Substitutions in a nanobody designed against a Symbiobacterium BFN domain

The target was a BFN domain-containing protein from Symbiobacterium, possibly a single domain of it. The site comprised largely hydrophobic strands, bordered by helices and loops bearing many acidic residues.

Target sequence: MVSVDLMSVAMIEETATVILVLRAATLKRLLVMEVGLLEGRAITLEVEGIRTPRPLTHELTLRVMEALGATITRVVICDYRDRTFFASLELRTADGRELTIDARPSDALALALRLKVPIMAEEKVLDEAGLDEHELSERQARFQVPESDDEGEPVLH

Starting nanobody sequence: EVQLVESGGGVVQPGGSLRLSCAASGFTGRILNTYWYRQAAGIERELIASINLHGNTKYVDSVKGRFTISRDNSENTMYLQMNSLRAEDTGLYYCTAEILIRRRGRVSVKKYWGQGTLVTVSS

All structures were predicted, and every effect on binding was judged by computation from the modelled interface rather than measured. Numbering is sequential along each chain and follows no antibody scheme. Each variant was made from, and compared with, the best design so far, termed the template.

1. Gly55Tyr + Arg104Lys replaced a CDR2 glycine whose backbone hydrogen-bonded to target Arg83 and a CDR3 arginine that grazed target Glu138 and Asp150. The prediction classified the variant as affinity-neutral, and it was not retained. Tyr55 kept the bond and rested against Arg83, while Lys104 remained peripheral. Binder His54 and Asn56 lost their bonds to Arg83, possibly offsetting the added packing.

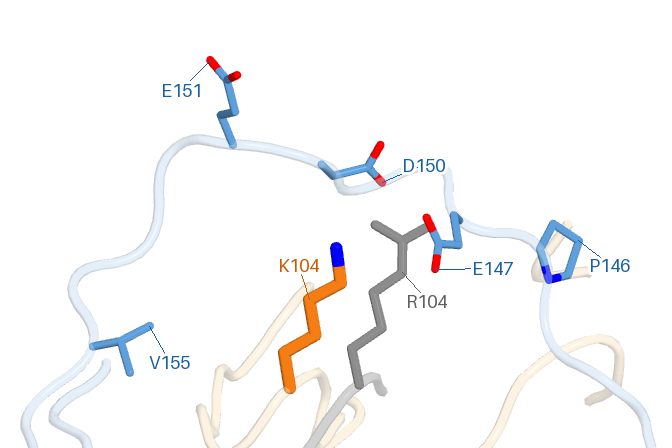
Arg104Lys is shown near target Glu147, Asp150 and Glu151, with the old side chain gray, the new one orange and target residues blue. The close-ups each come from a single predicted structure, whose polar contacts are dashed; only those that persist from model to model count as bonds in the text.

2. Arg30Leu + Glu98Asp altered a CDR1 arginine that touched target Leu131 and paired with target Glu135, and a CDR3 glutamate lying against target Ile12, near target Glu14. This was probably a neutral change, according to the model, and the template stayed. In a shifted pose, Leu30 traded the salt bridge for contact with target Leu136. Asp98 still placed a negative charge beside Glu14, so any repulsion presumably persisted.

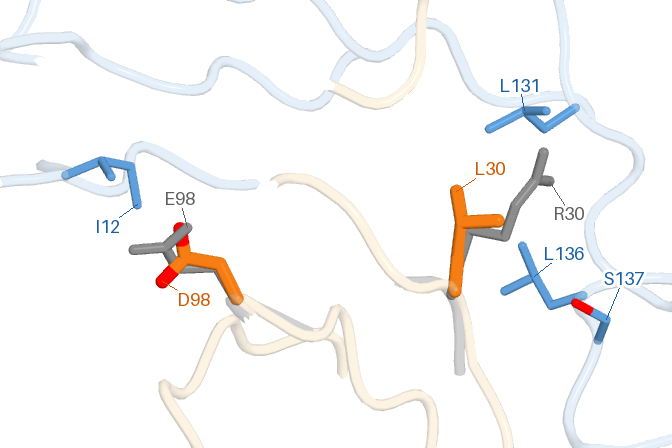
Arg30Leu + Glu98Asp is shown with target Ile12, Leu131 and Leu136, the old binder overlaid on the new pose.

3. Thr28Ser removed a methyl group from a CDR1 residue touching target Ser137 and Glu138. Predicted binding was tentatively unchanged, and threonine was kept. Ser28 and binder Gly29 gained hydrogen bonds to the backbone of target Leu136, but the Glu138 contact and the bond from binder Asn56 to target Arg83 disappeared, apparently an even exchange.

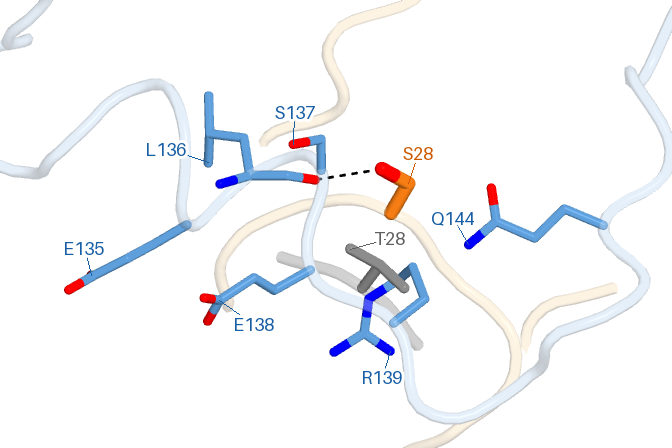
Thr28Ser is shown with target Leu136, Ser137 and Glu138.

4. Glu98Leu + Val109Ile changed the glutamate beside target Ile12 and Glu14, and a CDR3 valine resting on target Ala10. The computed verdict on binding was strongly favorable, and the variant became the template. Leu98 kept the Ile12 contact without the like charge, and Ile109 additionally reached target Ile19. Relief of repulsion would fit the neutral result with aspartate, although neither substitution was tested alone.

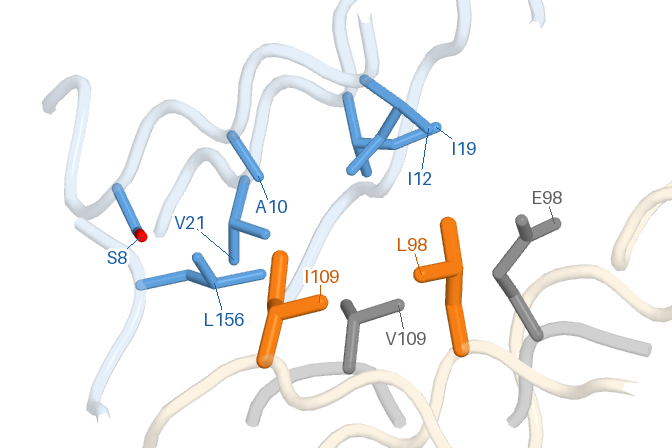
Glu98Leu + Val109Ile is shown with target Ala10, Ile12 and Ile19.

5. His54Ile replaced a CDR2 histidine that lay against target Tyr80 and Phe85 and hydrogen-bonded to Tyr80 and the backbone of target Val32. It was predicted to be strongly affinity-reducing and was discarded. Ile54 contacted only target Arg83. A branched aliphatic side chain cannot supply the ring's hydrogen bonds, and their loss, along with the aromatic packing, probably explained the drop.

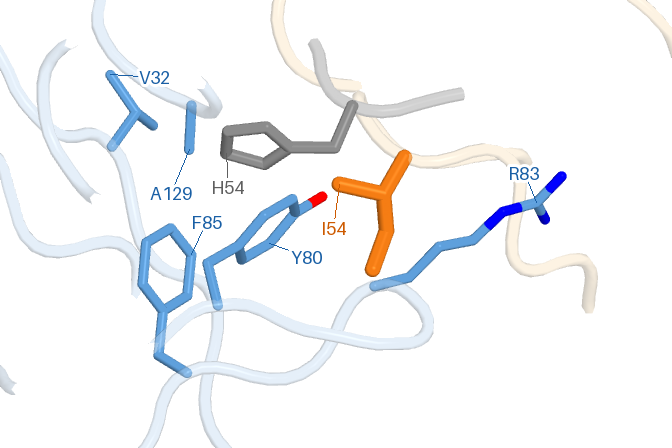
His54Ile is shown with target Val32, Tyr80, Arg83 and Phe85.

6. Arg103Lys exchanged a CDR3 arginine that formed a salt bridge with target Asp150. Modelling indicated a probably neutral change, which was not adopted. Lys103 only brushed target Glu151, suggesting that the bridge had contributed little.

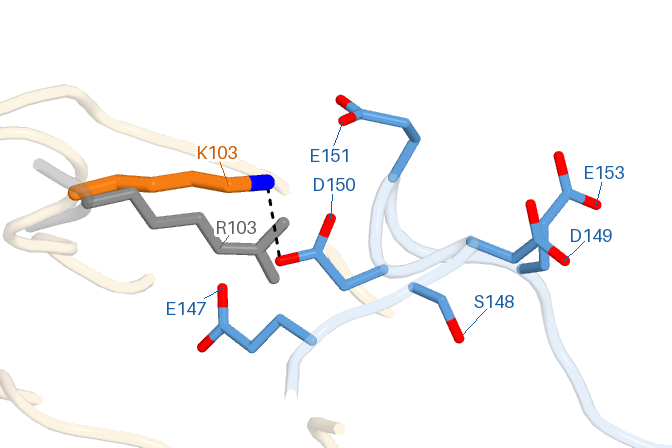
Arg103Lys is shown with target Asp150 and Glu151.

7. Arg102His replaced a CDR3 arginine in marginal contact with target Ser137 and Glu138. Predicted binding tentatively improved, and His102 entered the template. The ring settled against target Glu133 and Leu136 and hydrogen-bonded to Ser137. Its closer fit to this helix apparently outweighed two lost contacts, binder Leu100 with target Leu136 and binder Ile109 with target Ile19.

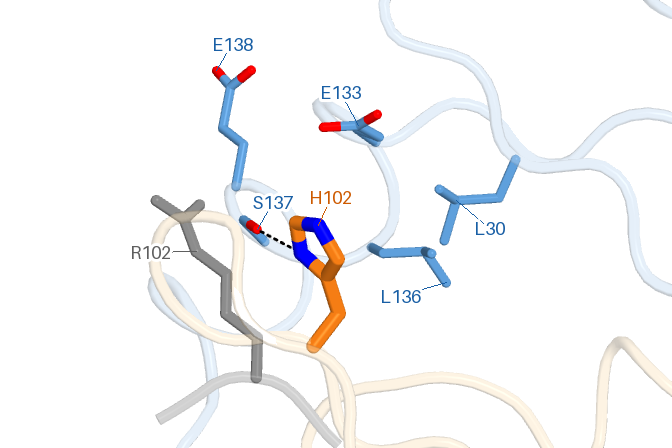
Arg102His is shown with target Glu133, Leu136 and Ser137.

8. Gly29Leu + His54Tyr changed a CDR1 glycine that grazed target Leu136 and Gln140, and the histidine bonded to target Val32 and Tyr80. The modelled verdict was strongly unfavorable, and the template stood. The pose shifted, with Leu29 scarcely engaged. Tyr54 kept the aromatic packing and bonded to the backbones of target Val32 and Ala129, but lost the bond to Tyr80. That loss or the larger ring may have mattered, though Leu29 could also have contributed.

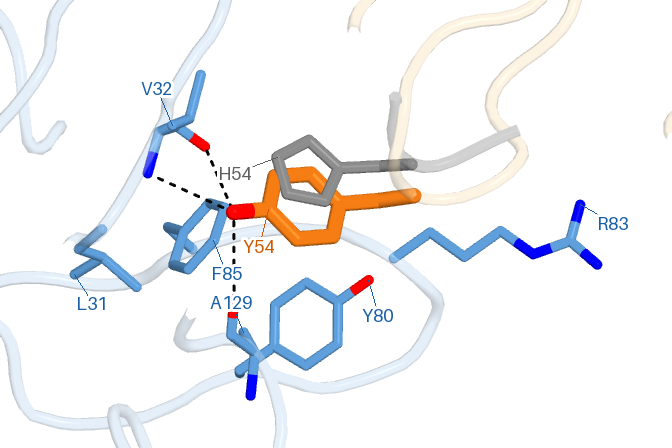
His54Tyr is shown with target Val32, Tyr80, Phe85 and Ala129.

9. Asn52Arg + His102Tyr replaced a CDR2 asparagine hydrogen-bonded to target Glu34 and the histidine contacting target Glu133, Leu136 and Ser137. The computed classification was affinity-neutral, and neither was kept. Arg52 formed a salt bridge with Glu34, while Tyr102 covered the same helix, bonded to Glu133 and reached target Leu30. Each plausibly preserved its predecessor's role, although opposing effects could have cancelled.

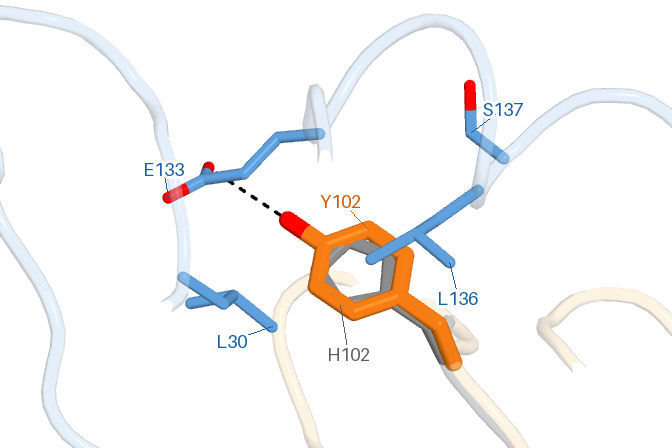
His102Tyr is shown with target Leu30, Glu133, Leu136 and Ser137.

10. Asn33Ser + Asn52Tyr changed the CDR1 and CDR2 asparagines that both hydrogen-bonded to target Glu34. By prediction this was probably a much worse binder, and it was dropped. Ser33 hardly reached Glu34, and Tyr52 leaned on target Thr17 and Glu34 without bonding. Covering a carboxylate while removing both its partners was the likely cost.

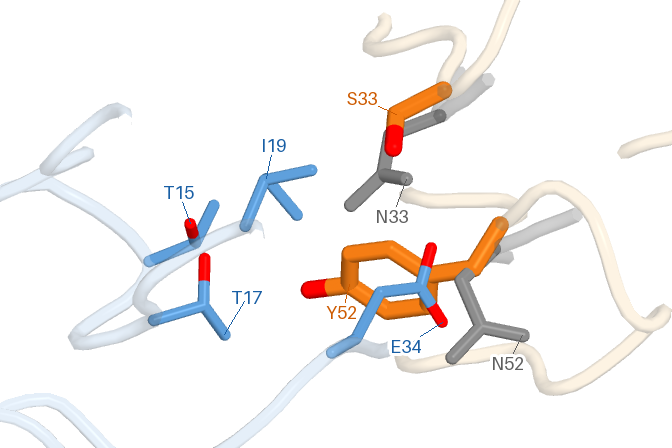
Asn33Ser + Asn52Tyr is shown with target Thr17 and Glu34.

11. Arg30Tyr replaced the CDR1 arginine, which in this template rested on target Leu131. Modelled binding appeared unchanged, and arginine remained. Tyr30 contacted target Leu131, Asp132 and Glu135 and bonded to the Asp132 backbone. As in variant 2, the position seemed tolerant of different chemistry.

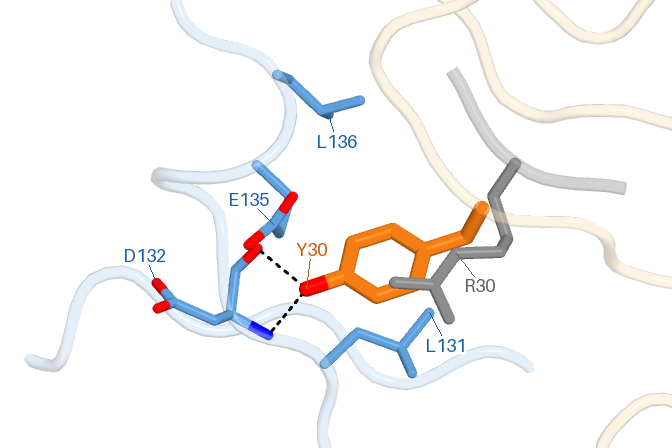
Arg30Tyr is shown with target Leu131, Asp132 and Glu135.

12. Arg30Met + Ile109Leu altered the same arginine and a CDR3 isoleucine now lightly touching target Ser8, Ala10, Ile19 and Val21. The predicted effect on binding was unfavorable, so neither was retained. Met30 contacted target Leu131 and Arg139, and Leu109 lay against Ser8 and Ala10. The pose shifted, and binder Leu53 and His54 lost their packing against target Val32 and Tyr80, respectively. This loosening of CDR2 may have outweighed new backbone bonds from CDR1.

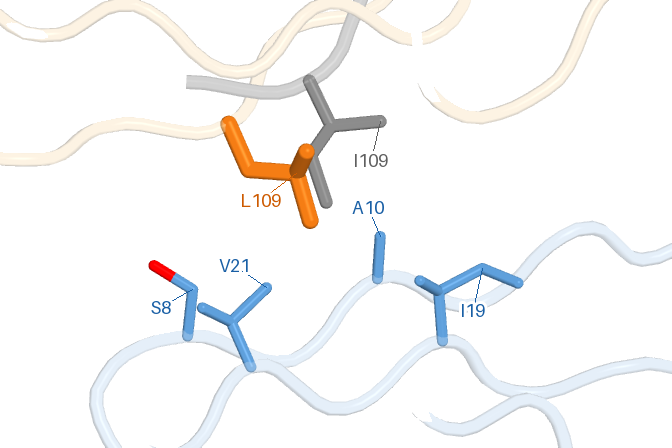
Ile109Leu is shown with target Ser8, Ala10, Ile19 and Val21.

13. Leu100Tyr enlarged a CDR3 residue seated on target Val21 and Leu30. The model classed it as strongly affinity-reducing, and leucine stayed. Tyr100 touched the same two residues, but the pose moved and binder His102 lost contact with target Leu136. The hydrophobic patch probably could not accommodate the larger, more polar ring without displacing the binder.

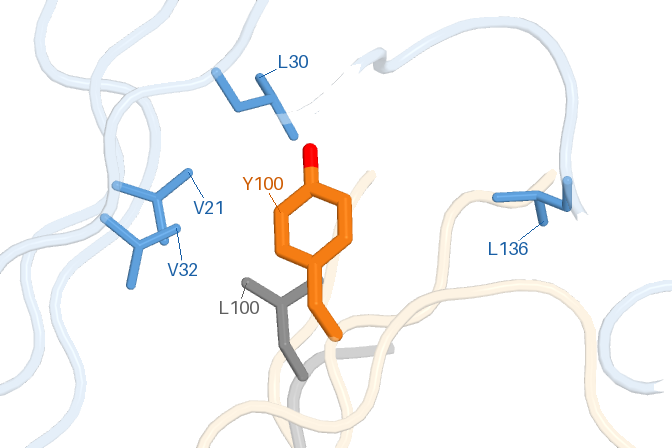
Leu100Tyr is shown with target Val21, Leu30 and Leu136.

14. His54Met + Ile109Glu replaced the histidine bonded to target Val32 and Tyr80, and the isoleucine near target Ala10, Ile19 and Val21. Computation marked this as probably a far worse binder, and it was set aside. In a shifted pose, Met54 touched target Tyr80 and Phe85 but made neither of histidine's bonds. Glu109 bonded to target Ser8 while bringing charge to a mostly nonpolar surface. Either change could have been responsible.

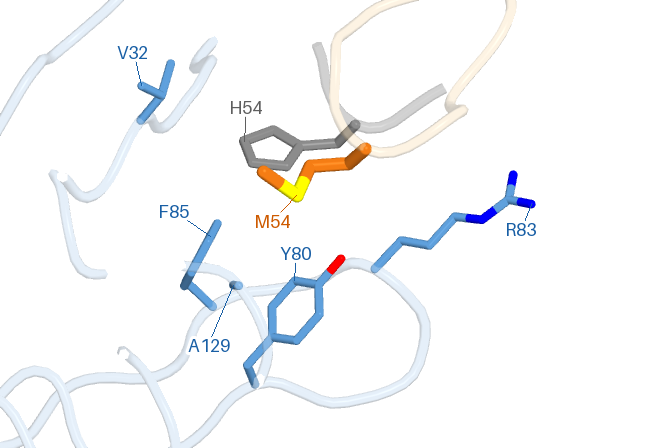
His54Met is shown with target Val32, Tyr80 and Phe85.

15. Asn56Trp + Ile101Tyr changed a CDR2 asparagine bonded to the backbone of target Arg83 and a CDR3 isoleucine without stable target contact. Computed binding tentatively improved, and both joined the template. Trp56 kept the bond and also lay against Arg83, whereas Tyr101 only skimmed target Leu136. The pose shifted, bringing binder Leu32, Lys58 and His102 into contact with target Ile19, Thr15 and Leu30, respectively. An indole offers both a donor and a broad surface, which may suit Arg83, but its contribution was not isolated.

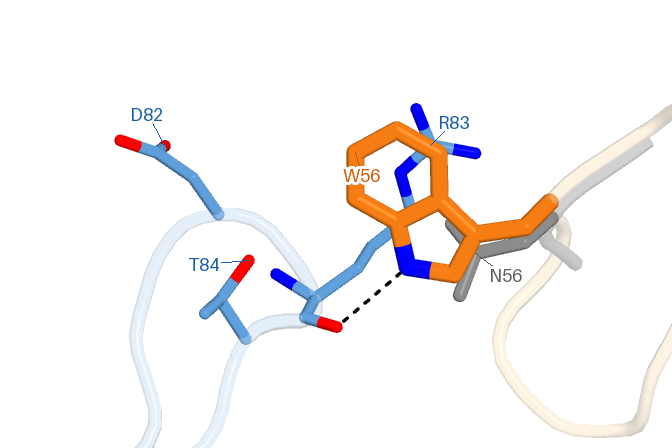
Asn56Trp is shown with target Asp82, Arg83 and Thr84.

16. Leu53Ala + Val107Thr altered a CDR2 leucine spanning target Val32 and Leu131, and a CDR3 valine on target Met7, Ser8 and Val21. The computed verdict was unfavorable, leaving the template in place. Ala53 retained only Val32 and Thr107 only Met7, while the pose shifted and binder His54 lost its bond to target Tyr80. Reduced hydrophobic coverage at either position was a plausible cause.

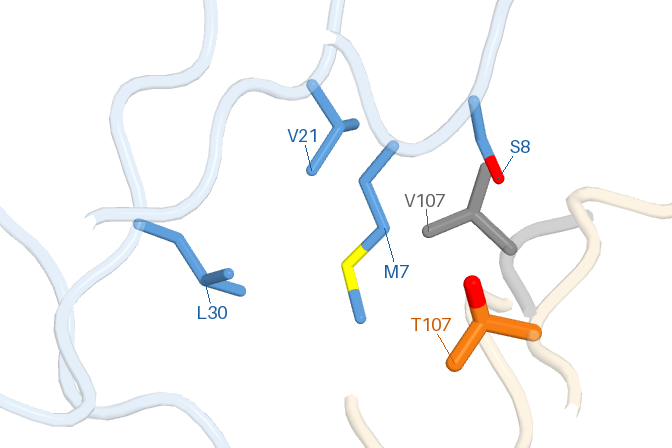
Val107Thr is shown with target Met7, Ser8 and Val21.

17. Arg30Phe + Tyr112Asn replaced the CDR1 arginine, now against target Leu131 and Leu136, and a CDR3 tyrosine with no persistent contact. The pair was predicted to be affinity-neutral and was not carried forward. Despite a shifted pose, Phe30 touched both leucines, and Asn112 stayed off the target. Nonpolar contact at position 30 apparently sufficed without the charge.

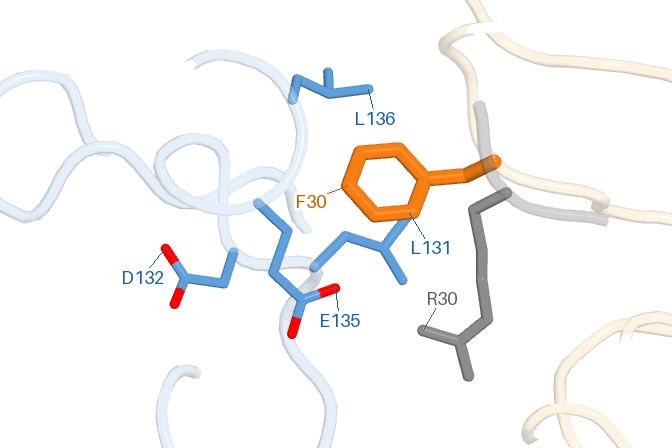
Arg30Phe is shown with target Leu131 and Leu136.

18. Gly29Met + Tyr35Ser changed two CDR1 residues, a glycine grazing target Glu135 and Leu136 and a tyrosine resting on target Thr15. In the model this was probably a worse binder, and it was not kept. The pose shifted, Met29 made little contact, and Ser35 did not engage the target. Either the lost ring packing or the loss of glycine's backbone freedom could have accounted for the result.

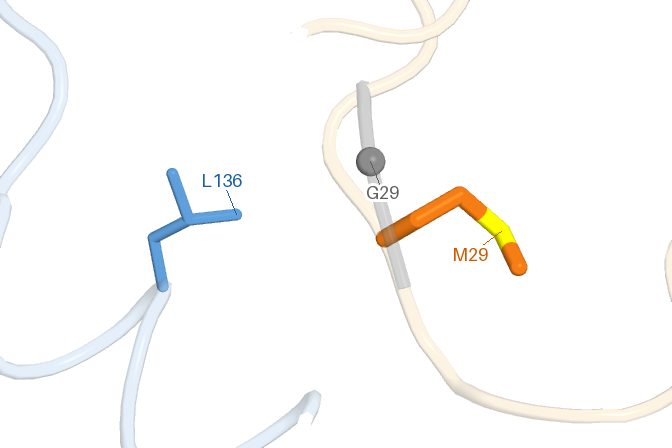
Gly29Met is shown with target Leu136.

The best design was variant 15, which carried Asn56Trp + Glu98Leu + Ile101Tyr + Arg102His + Val109Ile. It was predicted to bind far better than the starting nanobody, and its interface was modelled with confidence.

Final sequence: EVQLVESGGGVVQPGGSLRLSCAASGFTGRILNTYWYRQAAGIERELIASINLHGWTKYVDSVKGRFTISRDNSENTMYLQMNSLRAEDTGLYYCTALILYHRRGRVSIKKYWGQGTLVTVSS

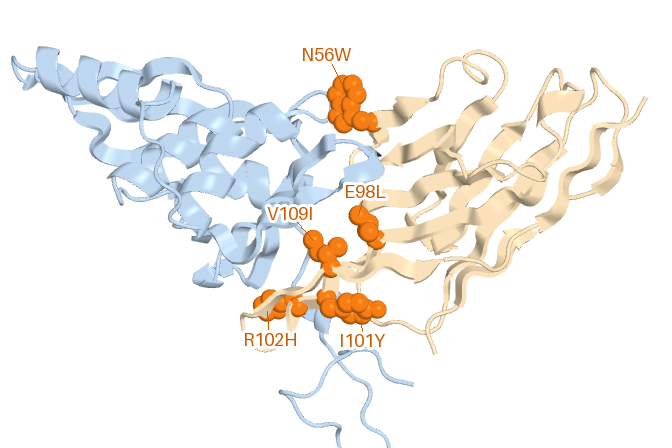
The final complex is shown with the target pale blue, the binder pale orange and side chains differing from the start as orange spheres.

The predictions favored a binder with specific polar contacts set among closely fitted hydrophobic ones. At binder position 54 they preferred histidine, bonded to target Val32 and Tyr80. Every variant replacing it lost the Tyr80 bond and fared far worse, although only isoleucine was tested alone. They also favored hydrogen-bond donors at binder positions 33 and 52, facing target Glu34. Over the target's nonpolar strands, the preferred side chains were aliphatic: binder Leu53, Leu98, Leu100, Val107 and Ile109. At the margins, the model favored a polar ring at binder position 102, against target Glu133 and Leu136, and binder Trp56 against target Arg83, the latter tested only with Tyr101.

Binder positions 28, 30 and 103 tolerated substitution without predicted gain. The predictions argued against tyrosine at binder position 100 and, less certainly because the substitutions were paired, against acidic residues at 98 or 109, bulky residues at 29, small residues at 35 or 53, and a polar residue at 107.